The starting design was a 94-residue minibinder with no reliably predicted way of sitting on its target, an FAD-dependent pyridine nucleotide-disulfide oxidoreductase from Actinomycetes (possibly a single domain of it).

Target sequence: MAVPVQDLRQLLDSAEPGAALVHVEGRYVVAGSAELDTPELRGALSVVTREELLERAGGQPVAERDLEEIAAALAAAVDNRGG

Starting binder sequence: SVKEEMNVFIKRVIRTVKWLKKLKAKNPNEFKIILRIVKNALIKYLLEIISKSTDTTALITLITTTITILESLGDPTAKEFIDELKELAKKELS

Modelled complex:
């Protein structure tokens, strides 16, 4: 499942507490913890939190090339969760 | 309200199935992988709704409506998902 680099950048730039990237109804959404607990996003597939993304990147600033590599790794990790 | 959440869940299932039909047409192997992942997420959400409701008739209607929508995929890959939903419906009747 491809993970868009654009959405990873948006996640890094989010100021929302507990921000995460989720997948719902065929689309990716960046949301804070308050939004994630709403019916609109319940049942969404969790892809990565902002904190996890920073850990994989080794902190900011994060180069576009590094986000591309992380996106590929996340896509593989999500697919492995499905079996 | 729980009734409103049931409606949100059904809309989620309808929209998700619409997207899955497009994915199946474009990439059948990816469709099979993604359907299993989506199943796990939707079952988790459904279980949360079940935990909040004591209305057995509404819960059975919710589950059977979900099965009907999944059957519209016309694909045996959905069988595992449908079988899990049938087991949940049996639990609600027992």
């Amino acid at each position: 499942m491809a993970v868009p680099v654009q959405d990873l950048r948006q996640l890094l730039d989010s100021a929302e507490p507990g921000a995460a990237l989720v997948h719902v109804e065929g689309r990716y959404v960046v949301a804070g913890s308050a939004e994630l607990d709403t019916p609109e996003l319940r049942g969404a597939l969790s892809v990565v939190t902002r904190e996890e993304l920073l850990e994989r990147a080794g902190g900011q600033p994060v180069a576009e090339r590094d986000l591309e590599e992380i996106a590929a790794a996340l896509a593989a990790a999500v697919d492995n969760r499905g079996g | 309200s729980v009734k409103e959440e049931m409606n949100v869940f059904i809309k989620r299932v309808i929209r998700t199935v619409k997207w899955l039909k497009k994915l199946k047409a474009k990439n059948p192997n990816e469709f099979k992988i993604i359907l299993r992942i989506v199943k796990n997420a939707l079952i988790k959400y459904l279980l949360e709704i079940i935990s909040k409701s004591t209305d057995t008739t509404a819960l059975i209607t919710l589950i059977t409506t979900t099965i009907t929508i999944l059957e519209s995929l016309g694909d045996p890959t959905a069988k595992e998902f449908i079988d899990e939903l049938k087991e949940l419906a049996k639990k609600e009747l027992s």

All structures and outcomes here came from computation, and no affinity was measured. Each trial mutated the working design, meaning the best binder so far, and was compared with it.

## Trial 1: position 12

With R to H at position 12, in the first helix, the binder was predicted to bind more weakly. Histidine is shorter than arginine and usually neutral, but neither version had a dependable placement, so contacts could not explain the loss. R12 stayed.

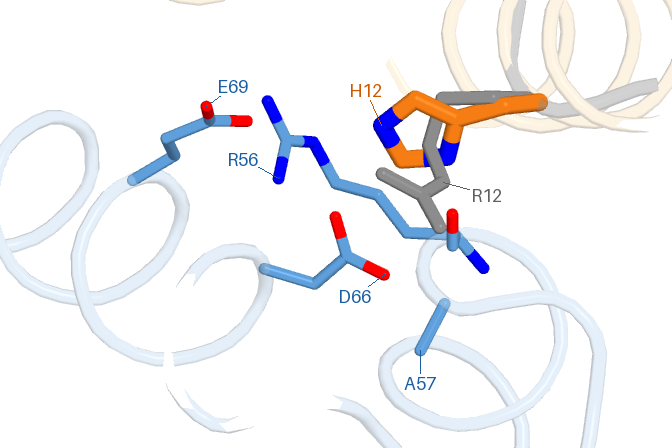
R to H at position 12, with the old binder laid onto the new pose near target R56, A57, D66 and E69 (old side chain gray, new orange, target residues blue). In every panel, a dashed line is a polar contact in that particular model; a bond that most other predictions lack is treated as absent in the text.

## Trial 2: position 42

Changing L to Q at position 42, in the second helix, also gave a design predicted to bind more weakly. A polar amide may have disturbed the binder's own hydrophobic packing, although both placements were too uncertain to tell. The leucine was retained.

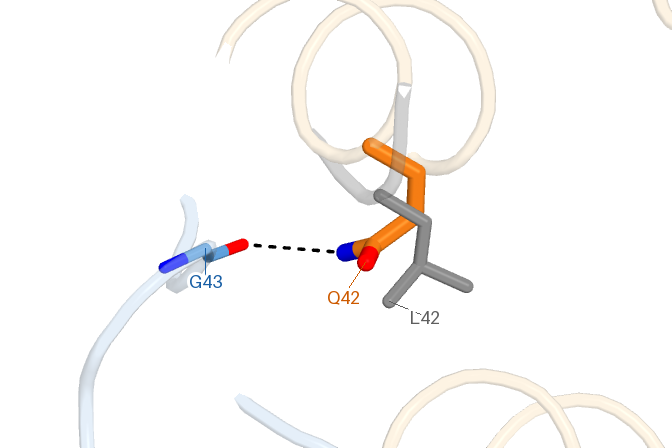
L to Q at position 42, shown with target G43.

## Trial 3: position 45

Y to F at position 45, in the second helix, left predicted binding about the same. The mutation removed a hydroxyl and kept the aromatic ring, but with neither binder settled on the target, it revealed little about either feature. Y45 remained.

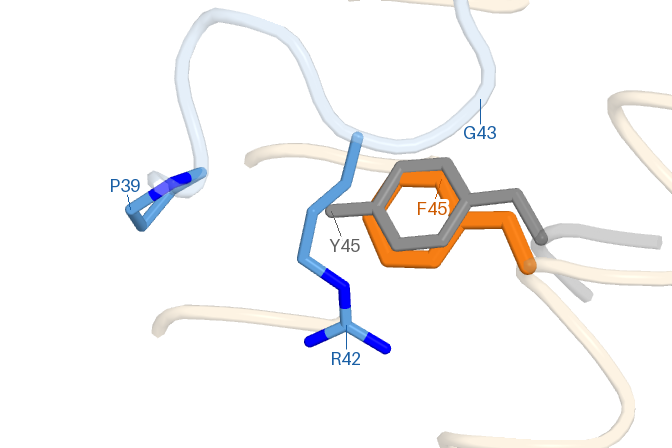
Y to F at position 45, with target P39, R42 and G43.

## Trial 4: position 38

After V to H at position 38, in the second helix, the binder was predicted to bind more tightly. It now took a well-defined position, with H38 lying against target H23 and hydrogen bonding to it. Valine's side chain cannot form such a bond, so the polar ring plausibly helped fix the binder in place. This became the working design.

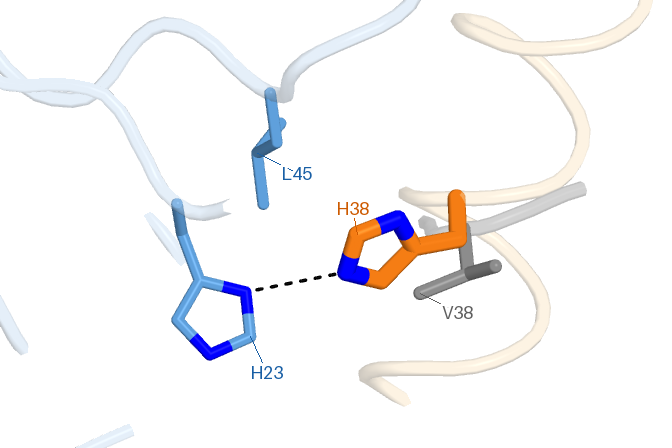
V to H at position 38, with target H23 and L45.

## Trial 5: position 12

The variant with R to S at position 12 was predicted to bind far more weakly. In the working design, R12 rested against target V24 and E25, formed a salt bridge with E25, and hydrogen bonded to the target backbone at P39, E40 and R42. Serine has neither the reach nor the charge for that role, which probably explains why the variant lost its defined placement. It was discarded.

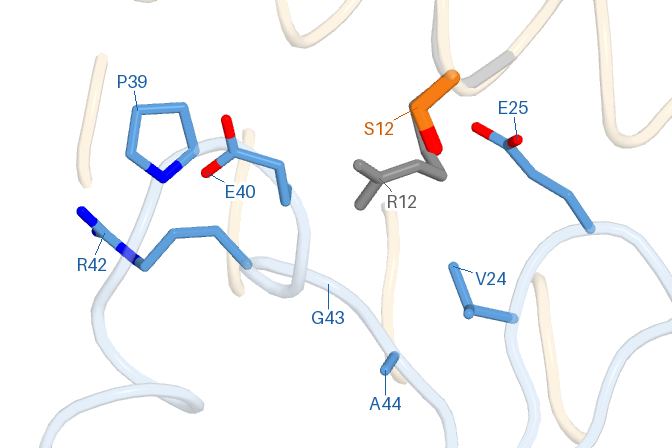
R to S at position 12, laid onto the earlier design's pose, with target V24, E25, P39, E40 and R42.

## Trial 6: position 15

Mutating R to Y at position 15, in the first helix, produced a binder predicted to bind more weakly. R15 had leaned on target E25, whereas the tyrosine variant could not be placed reliably. A positive side chain may suit this acidic neighbor even without a salt bridge. R15 was kept.

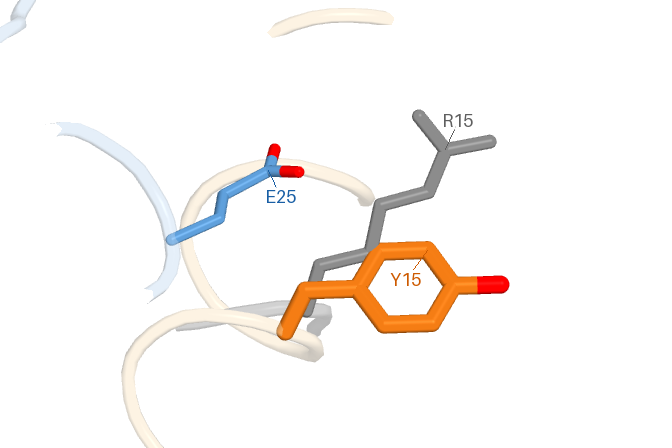
R to Y at position 15, beside target E25.

## Trial 7: position 37

With I to H at position 37, in the second helix, the design was predicted to bind more tightly. Isoleucine had touched target L45, V78 and G82. Histidine kept L45 and V78, exchanged G82 for R81, and hydrogen bonded to the backbone of V78. Binder H38 also gained contact with target L45, so the benefit may have come from both the bond and adjusted packing. The mutation was carried forward.

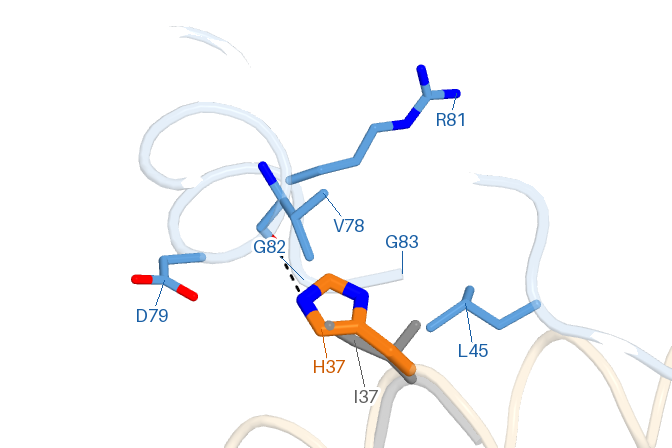
I to H at position 37, with target L45, V78, R81 and G82.

## Trial 8: positions 5 and 52

Two mutations came together, E to D at position 5 and K to E at position 52, and the result was predicted to bind more tightly. In the first helix, D5 preserved the salt bridge that E5 had made with target R42. In the second, K52 had put a positive charge near that arginine, while E52 formed a salt bridge with it. Turning repulsion into attraction is a plausible explanation, but neither mutation was tested alone. Both entered the working design.

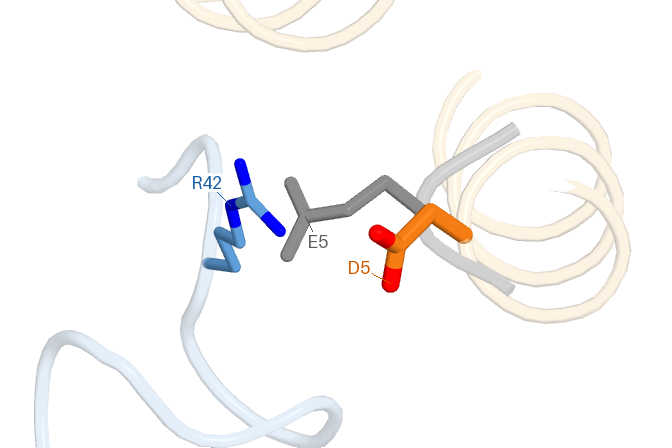
E to D at position 5, with target R42.

## Trial 9: position 45

Y to D at position 45 yielded a binder predicted to bind much more weakly. The tyrosine had lain against target R42 and G43, and with aspartate no trustworthy arrangement emerged. Although an acid near arginine can be favorable, this short side chain apparently could not replace the ring's broad surface. Y45 stayed.

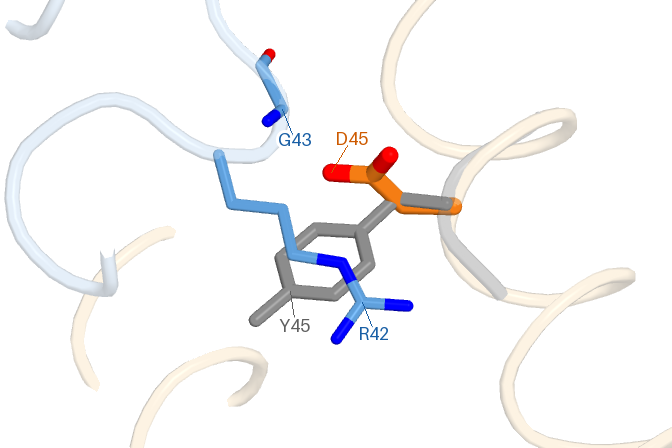
Y to D at position 45, laid onto the earlier design's pose, with target R42 and G43.

## Trial 10: position 12

Given R to N at position 12, the binder was predicted to bind far more weakly. Its placement became uncertain without the arginine that linked target E25 to the backbone of the P39 to R42 loop. Asparagine can donate hydrogen bonds, but it is neutral and was probably too short to span the site. The working design was unchanged.

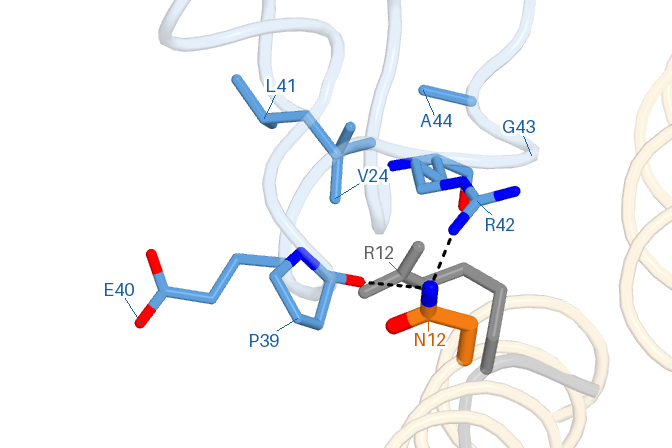
R to N at position 12, with target V24, P39, E40 and R42.

## Trial 11: position 45

The design carrying Y to Q at position 45 was predicted to bind much more weakly and was dropped. Tyrosine's contact with target R42 and G43 again gave way to an unresolved interface. Because glutamine is neutral, the missing ring seemed a likelier common cause than aspartate's charge. That fit the earlier tolerance of phenylalanine, though that comparison lacked a defined interface.

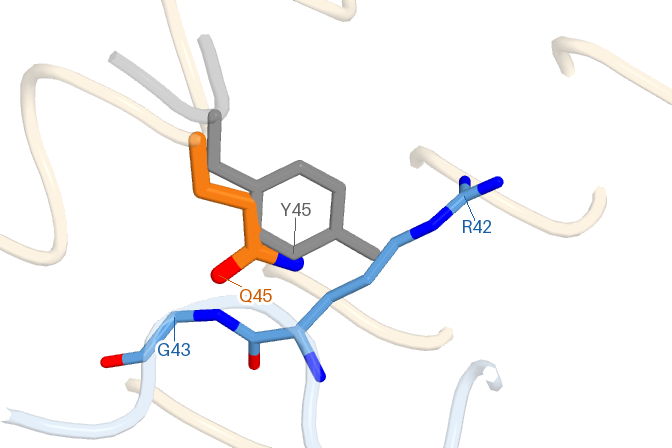
Y to Q at position 45, with target R42 and G43.

## Trial 12: position 36

Predicted binding was essentially unchanged by R to L at position 36, in the second helix. Both side chains touched target G82, suggesting that the positive charge contributed little there. The working design kept R36.

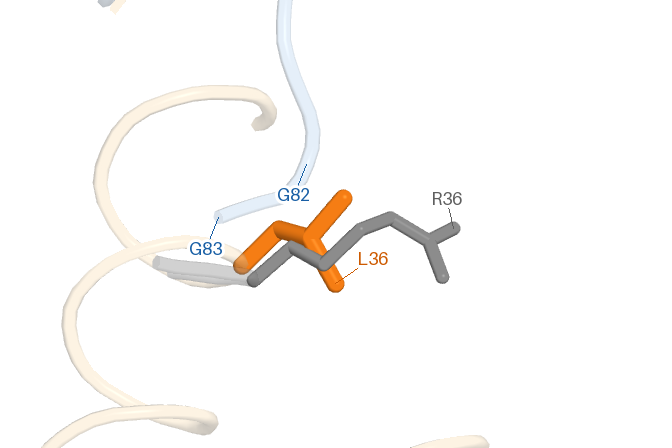
R to L at position 36, with target G82 and G83.

## Trial 13: position 36

With R to Q at position 36, the binder was predicted to bind about as tightly as before. Glutamine made no consistent contact with the target, so arginine's contact with target G82 appeared dispensable. The mutation was not adopted.

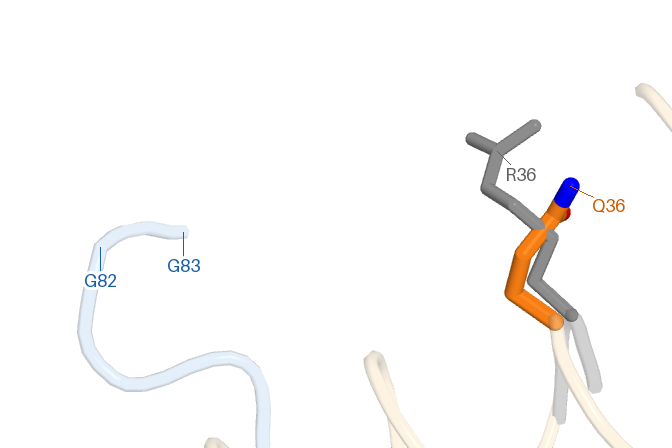
R to Q at position 36, with target G82 and G83.

## Trial 14: position 34

Changing I to M at position 34, in the second helix, gave a design predicted to bind more tightly. Isoleucine had contacted target M1, and methionine kept that contact while also reaching target H23. Its longer, unbranched chain probably fitted better against the residue already engaged by binder H38. M34 joined the working design.

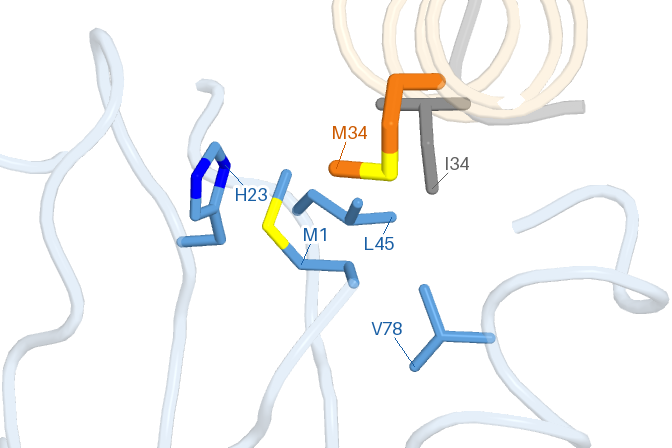
I to M at position 34, with target M1, H23, L45 and V78.

## Trial 15: position 37

After H to L at position 37, the binder was predicted to bind more tightly. By this stage H37 sat against target L45, V78, R81 and G82 and hydrogen bonded to the backbone of V78 and R81. Leucine gave up those bonds but kept the packing, and binder R36 regained a contact with target G82 that had lapsed. Leucine may cost less to bury than histidine, but shape probably mattered too, since histidine had earlier outperformed the similarly hydrophobic isoleucine. L37 was carried forward.

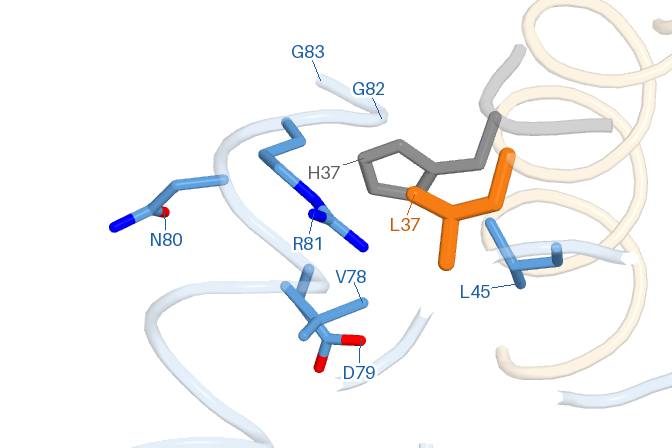
H to L at position 37, with target L45, V78, R81 and G82.

## Trial 16: position 41

The variant with A to N at position 41, in the second helix, was predicted to bind more weakly. Both residues touched target L45, and asparagine added a hydrogen bond to the backbone of target G43, so the contacts alone did not explain the loss. Crowding, or the cost of stripping water from an amide, may have outweighed the bond. A41 remained.

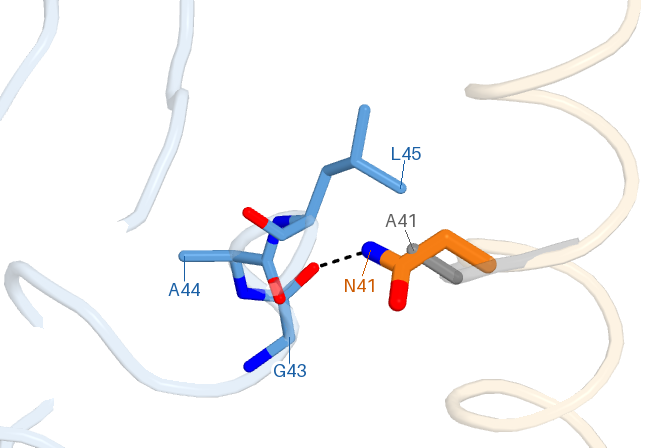
A to N at position 41, with target G43, A44 and L45.

## Trial 17: position 12

R to L at position 12 produced a binder predicted to bind far more weakly, with no dependable placement. Leucine offers hydrophobic surface, but cannot reproduce arginine's salt bridge to target E25 or its hydrogen bonds to the target backbone. Together with the other replacements here, this suggested a need for length, charge and hydrogen bond donors in combination. R12 was retained.

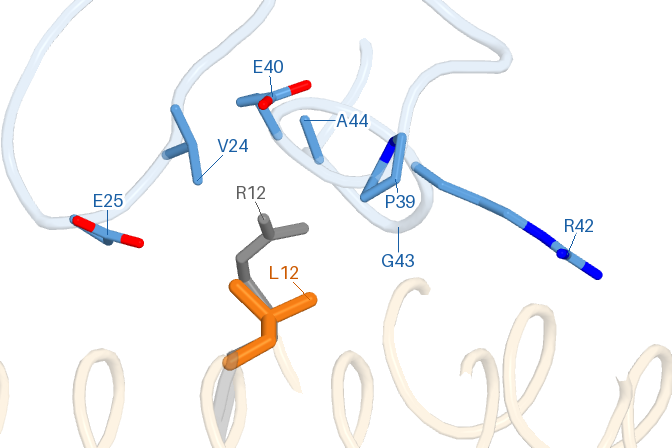
R to L at position 12, with target V24, E25, P39, E40 and R42.

## The resulting design

The best design overall came from trial 15. It carried E to D at position 5, I to M at position 34, I to L at position 37, V to H at position 38 and K to E at position 52. It had a confidently modelled interface and was predicted to bind far more tightly than the starting design.

Final binder sequence: SVKEDMNVFIKRVIRTVKWLKKLKAKNPNEFKIMLRLHKNALIKYLLEIISESTDTTALITLITTTITILESLGDPTAKEFIDELKELAKKELS

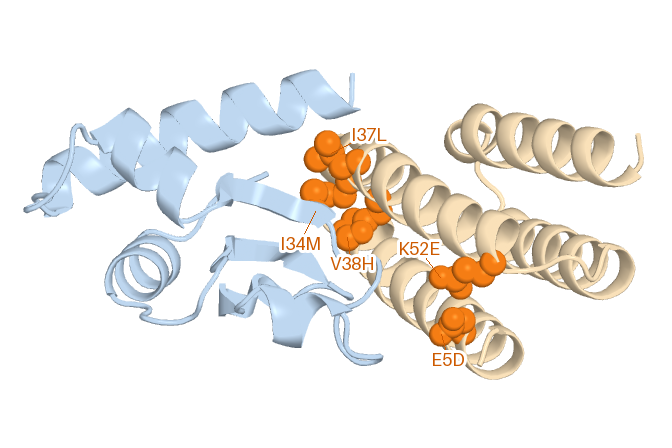
The whole final complex, with the target pale blue, the binder pale orange and side chains that differ from the start as orange spheres.

## What this target wants from a binder

The predictions favored two helices that combined polar anchors with close packing. On the binder's first helix, they favored arginine at position 12 to link target E25 with the nearby loop backbone, and arginine over tyrosine at position 15. Around target R42, the preferred design placed acids at binder positions 5, 48 and 52 and an aromatic ring at 45, although position 48 was never varied.

Along the second helix, the predictions favored methionine at 34 and histidine at 38 against target H23, leucine at 37 against target L45 and V78, and a small alanine at 41. Position 36 tolerated both replacements tried. The models argued against replacing binder R12, trading the ring at 45 for a smaller polar group, or putting an amide at 41, and probably against a positive charge near target R42. An extra hydrogen bond did not by itself guarantee tighter predicted binding.